# Side-chain swaps in a minibinder against a Winkia HTH arsR-type domain-containing protein

Target sequence (possibly one domain of the protein): MVASSNAQAECDADKPRFELLRATLPAEDEIQQIAQIMRLFGDPARLRLLLVLLEVDEMCVGDLAQLAQMNESATSHALRLLRAHHVVAVRREGRMAYYRIIDTHVKASLQLTLDHVRHETN

Starting binder, 93 residues: PEELLQEGRELHRALIEGELTREEFAEAMRDLVDLVVAADVPFTQVRIAVVEYEAENAEEFEGIVGKEELNEILDFASDLFDELEELDREYRQ

Predicted structure:
């Protein structure tokens, strides 16, 4: 009468367990957003800038370039990308532009990752 | 949505090449906000595409206008994009 319950359930892809699991998974647009964030951090030059800003709260482009050992053009390009992703913001005072991290989750994630790396070397 | 991202790239190149004034660029970009709202595409996607495009073509653009002028143009564009994202949010209310 009934086909093997295990084989039929697996073939049907209507298993209640799969639907429950699927309901807990992120939406596709959330997955793409997470991937975009991870790619943003996958660049050492951008990481250098972010790690400086993690330590000093805010800093102008010239000093950032000097500390990160990058030329100002490359620093400005990296900061504009971080700004477009709403990771950093700029504050202008006269001719000076000061950057700071504004995404608190990014800040926490960077700190956690840095702590992890430092723990592995201890 | 790819057509809208490409329009943003082309407008930005036109600004850098001097084919558009800053005022003409701002007006064209505001029109683009209307289009992205109608297409239900966040303006931030256009912004990211444009910023990546300028970074990918930085040497070429520096050859057209020089480093200092390019930096001033890109700073102007970044400030405009902040305003346009606010406009995008207002339109979607």
């Amino acid at each position: 009468m009934v086909a093997s319950s295990n084989a039929q359930a697996e073939c049907d892809a209507d298993k209640p367990r799969f639907e429950l699991l699927r309901a807990t998974l992120p939406a596709e647009d959330e997955i793409q957003q997470i991937a975009q964030i991870m790619r943003l951090f996958g660049d050492p030059a951008r990481l250098r800038l972010l790690l400086v800003l993690l330590e000093v709260d805010e800093m102008c482009v010239g000093d950032l370039a000097q500390l990160a050992q990058m030329n100002e053009s490359a620093t400005s390009h990296a900061l504009r990308l971080l700004r477009a992703h709403h990771v950093v913001a700029v504050r202008r005072e006269g001719r000076m532009a000061y950057y700071r991290i504004i995404d608190t989750h990014v800040k926490a994630s960077l700190q956690l990752t840095l702590d992890h790396v430092r723990h592995e070397t201890n | 949505p790819e057509e809208l991202l490409q329009e943003g790239r082309e407008l930005h190149r036109a600004l850098i090449e001097g084919e558009l004034t800053r005022e003409e660029f701002a007006e064209a970009m505001r029109d683009l906000v209307d289009l992205v709202v109608a297409a239900d595409v966040p303006f931030t996607q256009v912004r990211i595409a444009v910023v990546e495009y300028e970074a990918e073509n930085a040497e070429e653009f520096e050859g057209i206008v020089g480093k200092e002028e390019l930096n001033e143009i890109l700073d102007f564009a970044s400030d405009l994009f902040d305003e346009l994202e606010e406009l995008d949010r207002e339109y979607r209310q």

The site was largely helical, with target Ser73, His77, Arg80, Leu81, Arg83, Ala84 and His85 in helices, His86 in a loop and Arg92 in a strand. Binder helix 3 laid Ile48, Val51 and Ala58 against the target's nonpolar and histidine side chains, while helix 4 presented Asp75, Asp79 and Asp82 to its arginines. All structures and outcomes here came from computational prediction, not laboratory measurement.

Each swap was made in the binder and compared with the parent sequence, the best design up to that point.

## Ser78 to Pro

Swapping Ser78 to Pro in helix 4 made the predicted interaction suffer severely. The serine had only grazed target Arg80 and Arg83, yet the variant could not be placed on the target with confidence. Proline lacks a backbone amide hydrogen and probably disrupted the helix carrying the aspartates.

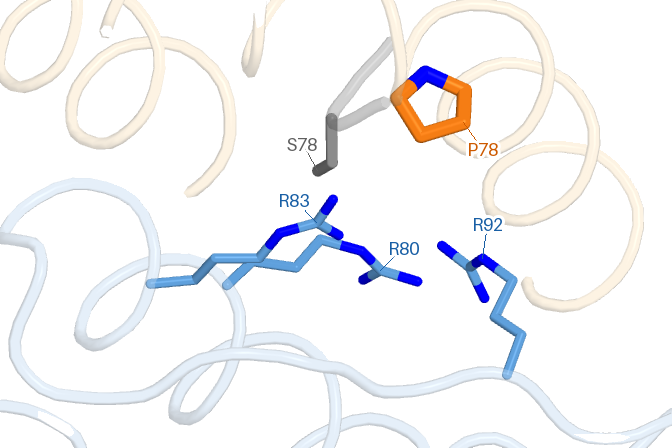
Ser78 to Pro laid onto the parent's pose near target Arg80, Arg83 and Arg92, with the old side chain gray, the new one orange and target residues blue. Throughout, dashed lines are the polar contacts of just the one model drawn; the description keeps to bonds found in a majority of the models.

## Ser78 to Asp

Ser78 to Asp was predicted to stabilize binding. Where serine had made little contact, aspartate formed salt bridges with target Arg80 and Arg83, and binder Asp75 gained one with target Arg92. Binder Val51 and Glu52 also settled against target Ala84 and Leu81, respectively. A carboxylate seemed well suited to this position between positive charges, and the design became the parent sequence.

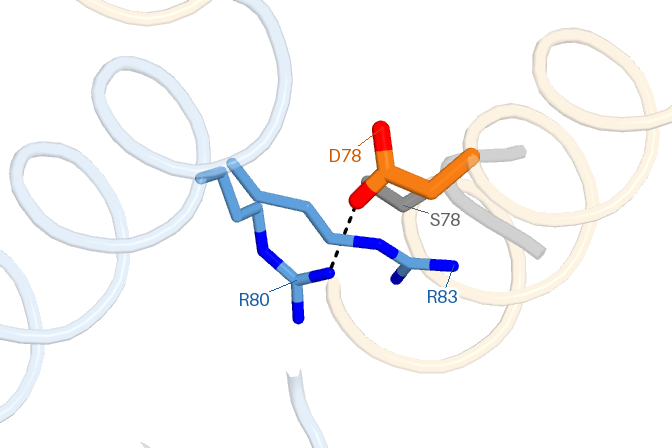
Ser78 to Asp with target Arg80 and Arg83.

## Asp82 to Lys

The Asp82 to Lys variant was judged far worse than the parent sequence in predicted binding. The aspartate's salt bridge with target Arg83 gave way to a glancing contact, and binder Asp78 lost its bridge to the same arginine. Reversing the charge probably replaced attraction with repulsion and unsettled the neighboring pair. Asp82 was retained.

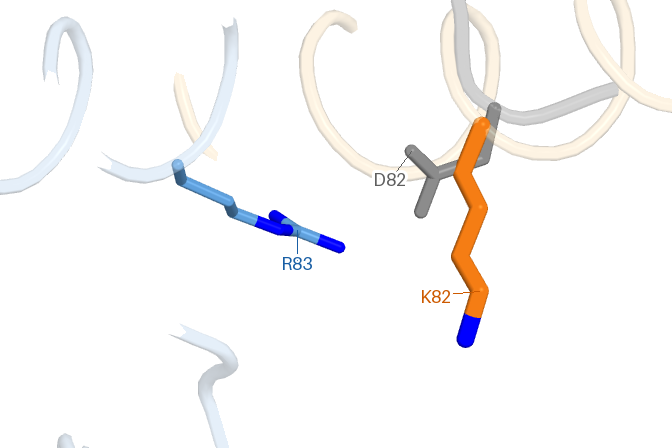
Asp82 to Lys with target Arg83.

## Leu74 to Tyr

Leu74 to Tyr reduced predicted binding. The leucine, in helix 4, had rested against target Arg80, and tyrosine reached target His77 as well. Binder Glu54 gained a salt bridge with Arg80, but binder Val51, Glu52 and Glu62 lost contacts with target Ala84, Leu81 and Ser73, respectively. The ring may have wedged helix 3 out of position, and Leu74 stayed.

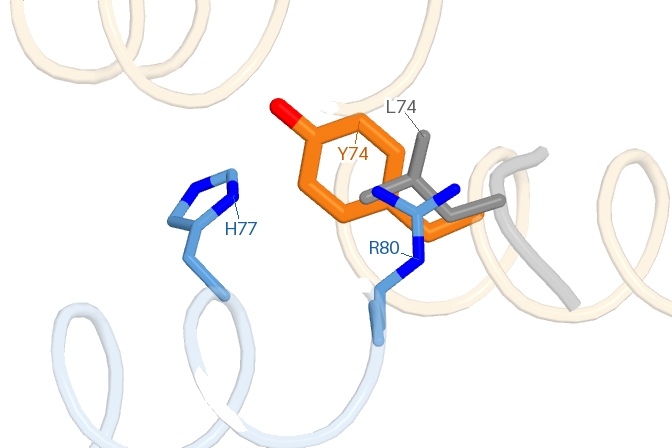
Leu74 to Tyr with target His77 and Arg80.

## Ile48 to Gly

With Ile48 swapped to Gly, the modelled interaction suffered greatly. Isoleucine had covered target Ala84 and His85, whereas glycine only brushed target Leu81 and His85. Binder Asn71 lost its hydrogen bond to target Arg80, and binder Asp75 lost its salt bridges. Removing the side chain likely emptied a hydrophobic contact that steadied the wider interface, and glycine also favors helices poorly. The swap was dropped.

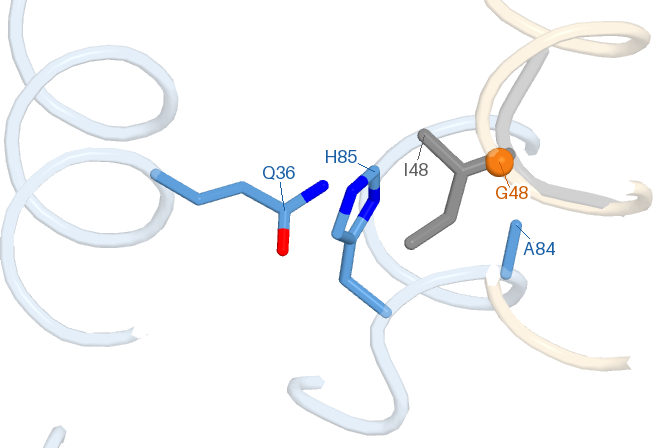
Ile48 to Gly with target Gln36, Ala84 and His85.

## Val51 to Leu and Glu85 to Ser

Together, Val51 to Leu and Glu85 to Ser were predicted to destabilize binding. Leucine kept valine's contacts with target Arg80 and Leu81 but not Ala84, and serine did not preserve the glutamate's hydrogen bond to target His86. Binder Ile48 shifted from target Ala84 toward Leu81, and binder Ala58 left target His77. Either altered packing or the missing hydrogen bond could have been responsible, and neither swap was kept.

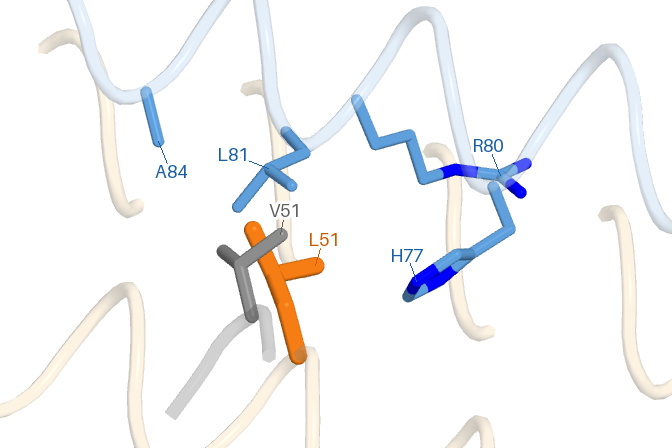
Val51 to Leu with target His77, Arg80, Leu81 and Ala84.

## Ala55 to Met

Ala55 to Met was judged about equivalent to the parent sequence in predicted binding. Alanine had scarcely reached target His77, while methionine lay against both His77 and Leu81. Target Arg80 gained polar contacts with binder His12 and Glu54 but lost its hydrogen bond to binder Asn71, and some helix 3 packing disappeared. Gains and losses apparently cancelled, and Ala55 remained.

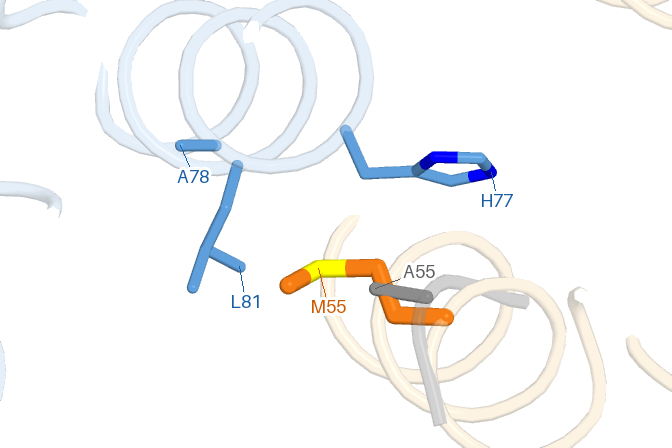
Ala55 to Met with target His77, Ala78 and Leu81.

## Ile48 to Ser

Ile48 to Ser sharply reduced predicted binding. No reliable arrangement of the complex emerged, so the new contacts could not be assessed. As with glycine, a small side chain was probably unable to replace isoleucine's hydrophobic bulk against target Ala84 and His85.

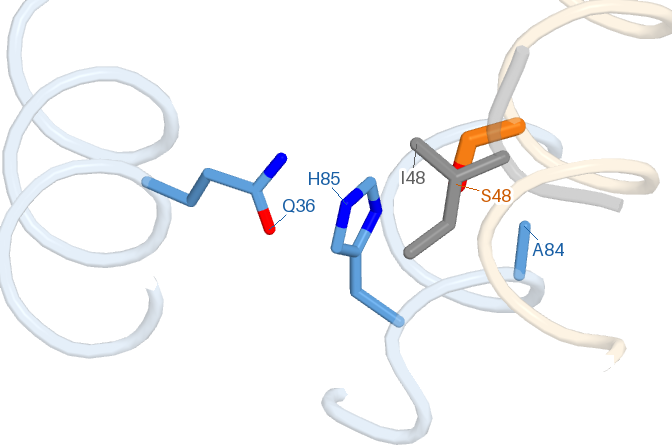
Ile48 to Ser with target Gln36, Ala84 and His85.

## Glu54 to Tyr

The predicted interaction suffered when Glu54, in helix 3, was swapped to Tyr. Both side chains made only marginal contact with target His77. Elsewhere, binder Ile48 and Val51 lost contact with target Ala84, and binder Glu52 with target Leu81. The ring seemed to disturb the seating of the helix without adding useful packing, and it was not kept.

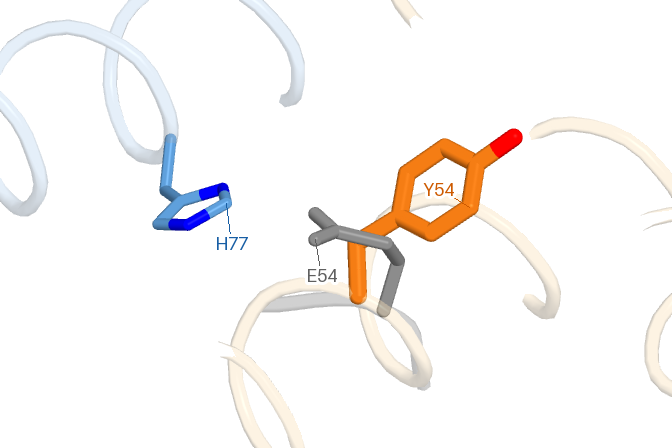
Glu54 to Tyr with target His77.

## Ile48 to Tyr

Ile48 to Tyr was computed to destabilize binding, though less than glycine or serine had. Tyrosine maintained the contacts with target Ala84 and His85 and extended to target Gln36. However, binder Val51 parted from Ala84, and binder Asn71 lost its hydrogen bond to target Arg80. Bulk appeared to matter here, but so did shape, and isoleucine stayed.

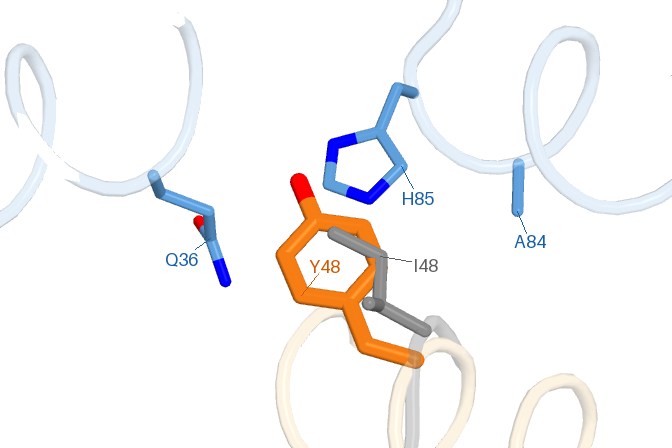
Ile48 to Tyr with target Gln36, Ala84 and His85.

## Leu74 to Phe

Predicted binding of the Leu74 to Phe variant was judged worse than that of the parent sequence. Like tyrosine, phenylalanine added target His77 to the Arg80 contact, and binder Val51, Glu52 and Glu62 lost the same interactions. This repetition implicated the aromatic ring more than tyrosine's hydroxyl. Leucine was again retained.

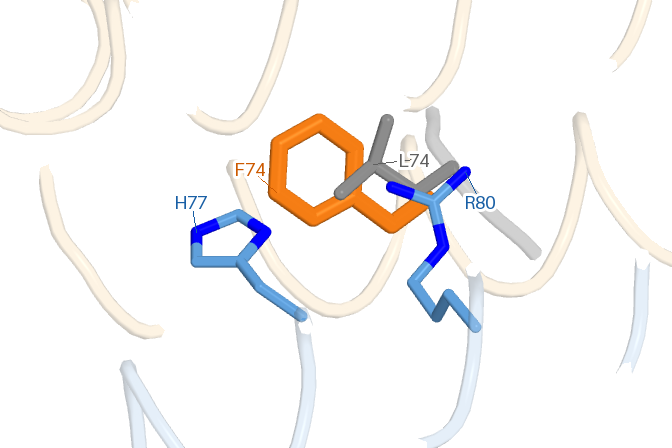
Leu74 to Phe with target His77 and Arg80.

## Thr44 to Gln and Glu54 to Gln

Thr44 to Gln combined with Glu54 to Gln, both in helix 3, enhanced predicted binding. Threonine had lain at the fringe of target Ala84 and His86, whereas the longer Gln44 hydrogen-bonded to the Ala84 backbone. Gln54 lay more closely against target His77 than glutamate had. The benefit could not be assigned to either swap alone, and both entered the parent sequence.

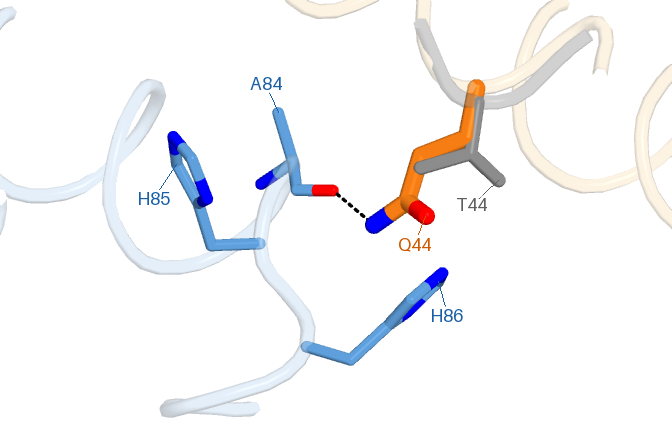
Thr44 to Gln with target Ala84, His85 and His86.

## Asp75 to Glu

The modelled interaction suffered on swapping Asp75 to Glu. Aspartate had formed salt bridges with target Arg80 and Arg92, but glutamate engaged only Arg92. Binder Asn71 also lost its hydrogen bond to Arg80, although binder Gln54 gained bonds to target His77 and Arg80. With charge unchanged, the extra methylene probably misplaced the carboxylate. Asp75 was kept.

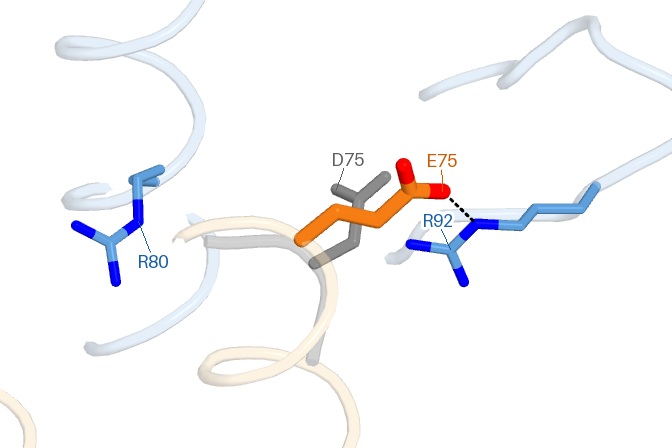
Asp75 to Glu with target Arg80 and Arg92.

## Gln54 to Ser

Gln54 to Ser was predicted to stabilize binding. Serine hardly met target His77, against which glutamine had rested, and no other contact changed, so the contacts did not explain the gain. A preference for little bulk here would also fit the tyrosine result. The design became the parent sequence.

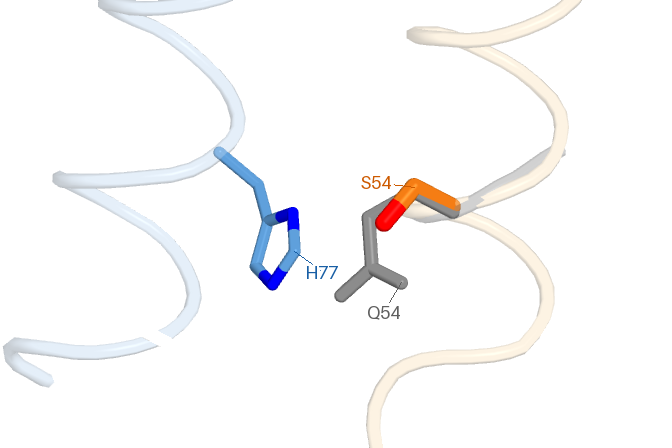
Gln54 to Ser with target His77.

## Leu35 to Glu

The Leu35 to Glu variant was judged roughly equal to the parent sequence in predicted binding. This helix 2 position made no sustained target contact with either side chain, which probably explained the indifference. Only the contact between binder Glu52 and target Leu81 was lost. The swap was not carried forward.

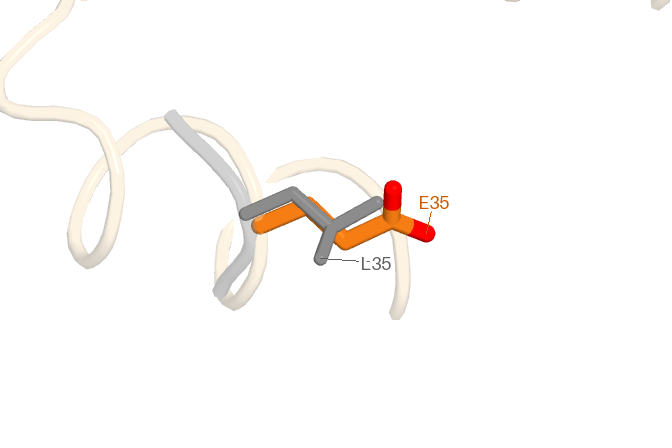
Leu35 to Glu, with no target residue near enough to be drawn.

## Val51 to Leu and Glu62 to Lys

Val51 to Leu paired with Glu62 to Lys greatly reduced predicted binding. Leucine kept the contact with target Arg80 but lost Leu81, while lysine still hydrogen-bonded to target Ser73, as glutamate had. Binder Glu52 and Ala58 came away from target Leu81 and His77, respectively, as in the earlier Leu51 design. This suggested that leucine fitted poorly, but it was never tested alone, and added positive charge may also have been unfavorable. Neither swap was kept.

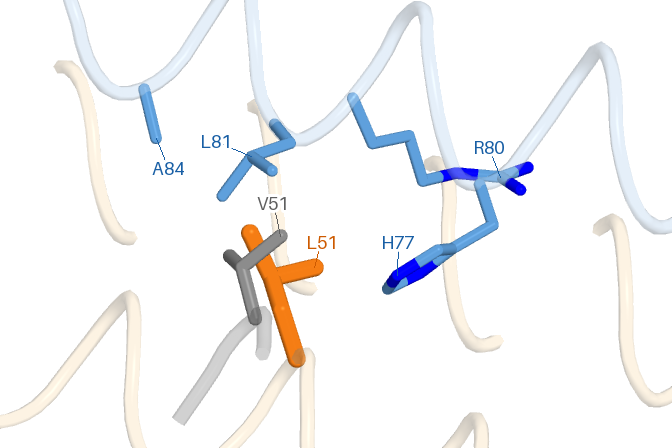
Val51 to Leu with target His77, Arg80, Leu81 and Ala84.

## Final sequence

The best design carried Thr44 to Gln, Glu54 to Ser (by way of Gln) and Ser78 to Asp. Its predicted binding was far better than that of the starting binder, and its interface was modelled with confidence.

Final binder: PEELLQEGRELHRALIEGELTREEFAEAMRDLVDLVVAADVPFQQVRIAVVEYSAENAEEFEGIVGKEELNEILDFADDLFDELEELDREYRQ

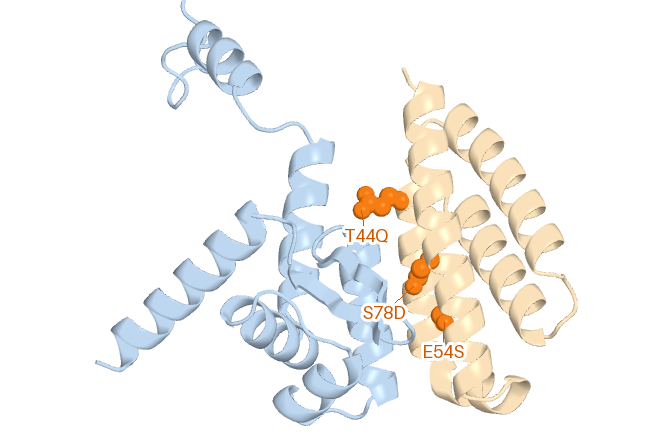
The whole final complex, with the target pale blue, the binder pale orange and side chains that differ from the start as orange spheres.

## What the predictions favored

On binder helix 4, the predictions favored an acidic face, with Asp75, Asp78, Asp79 and Asp82 meeting target Arg80, Arg83 and Arg92. Reach mattered as well as charge, since aspartate outperformed glutamate at 75. Binder Asn71 and Glu85 added hydrogen bonds to target Arg80 and His86, though neither was tested alone.

The nonpolar contacts favored moderately sized aliphatic side chains: binder Ile48 against target His85, Val51 against Arg80 and Leu81, and Leu74 against Arg80. Around them, the best design had a small serine at 54 and hydrogen bonds from binder Gln44 to the target Ala84 backbone and from binder Glu62 to target Ser73.

The predictions disfavored proline at binder position 78, lysine at 82, glycine or serine at 48, and the aromatic rings tried at 48, 54 and 74. Both designs with leucine at 51 also fared poorly. Larger side chains that gained local contacts often cost others elsewhere, so the fit of both helices together appeared to matter more than added bulk.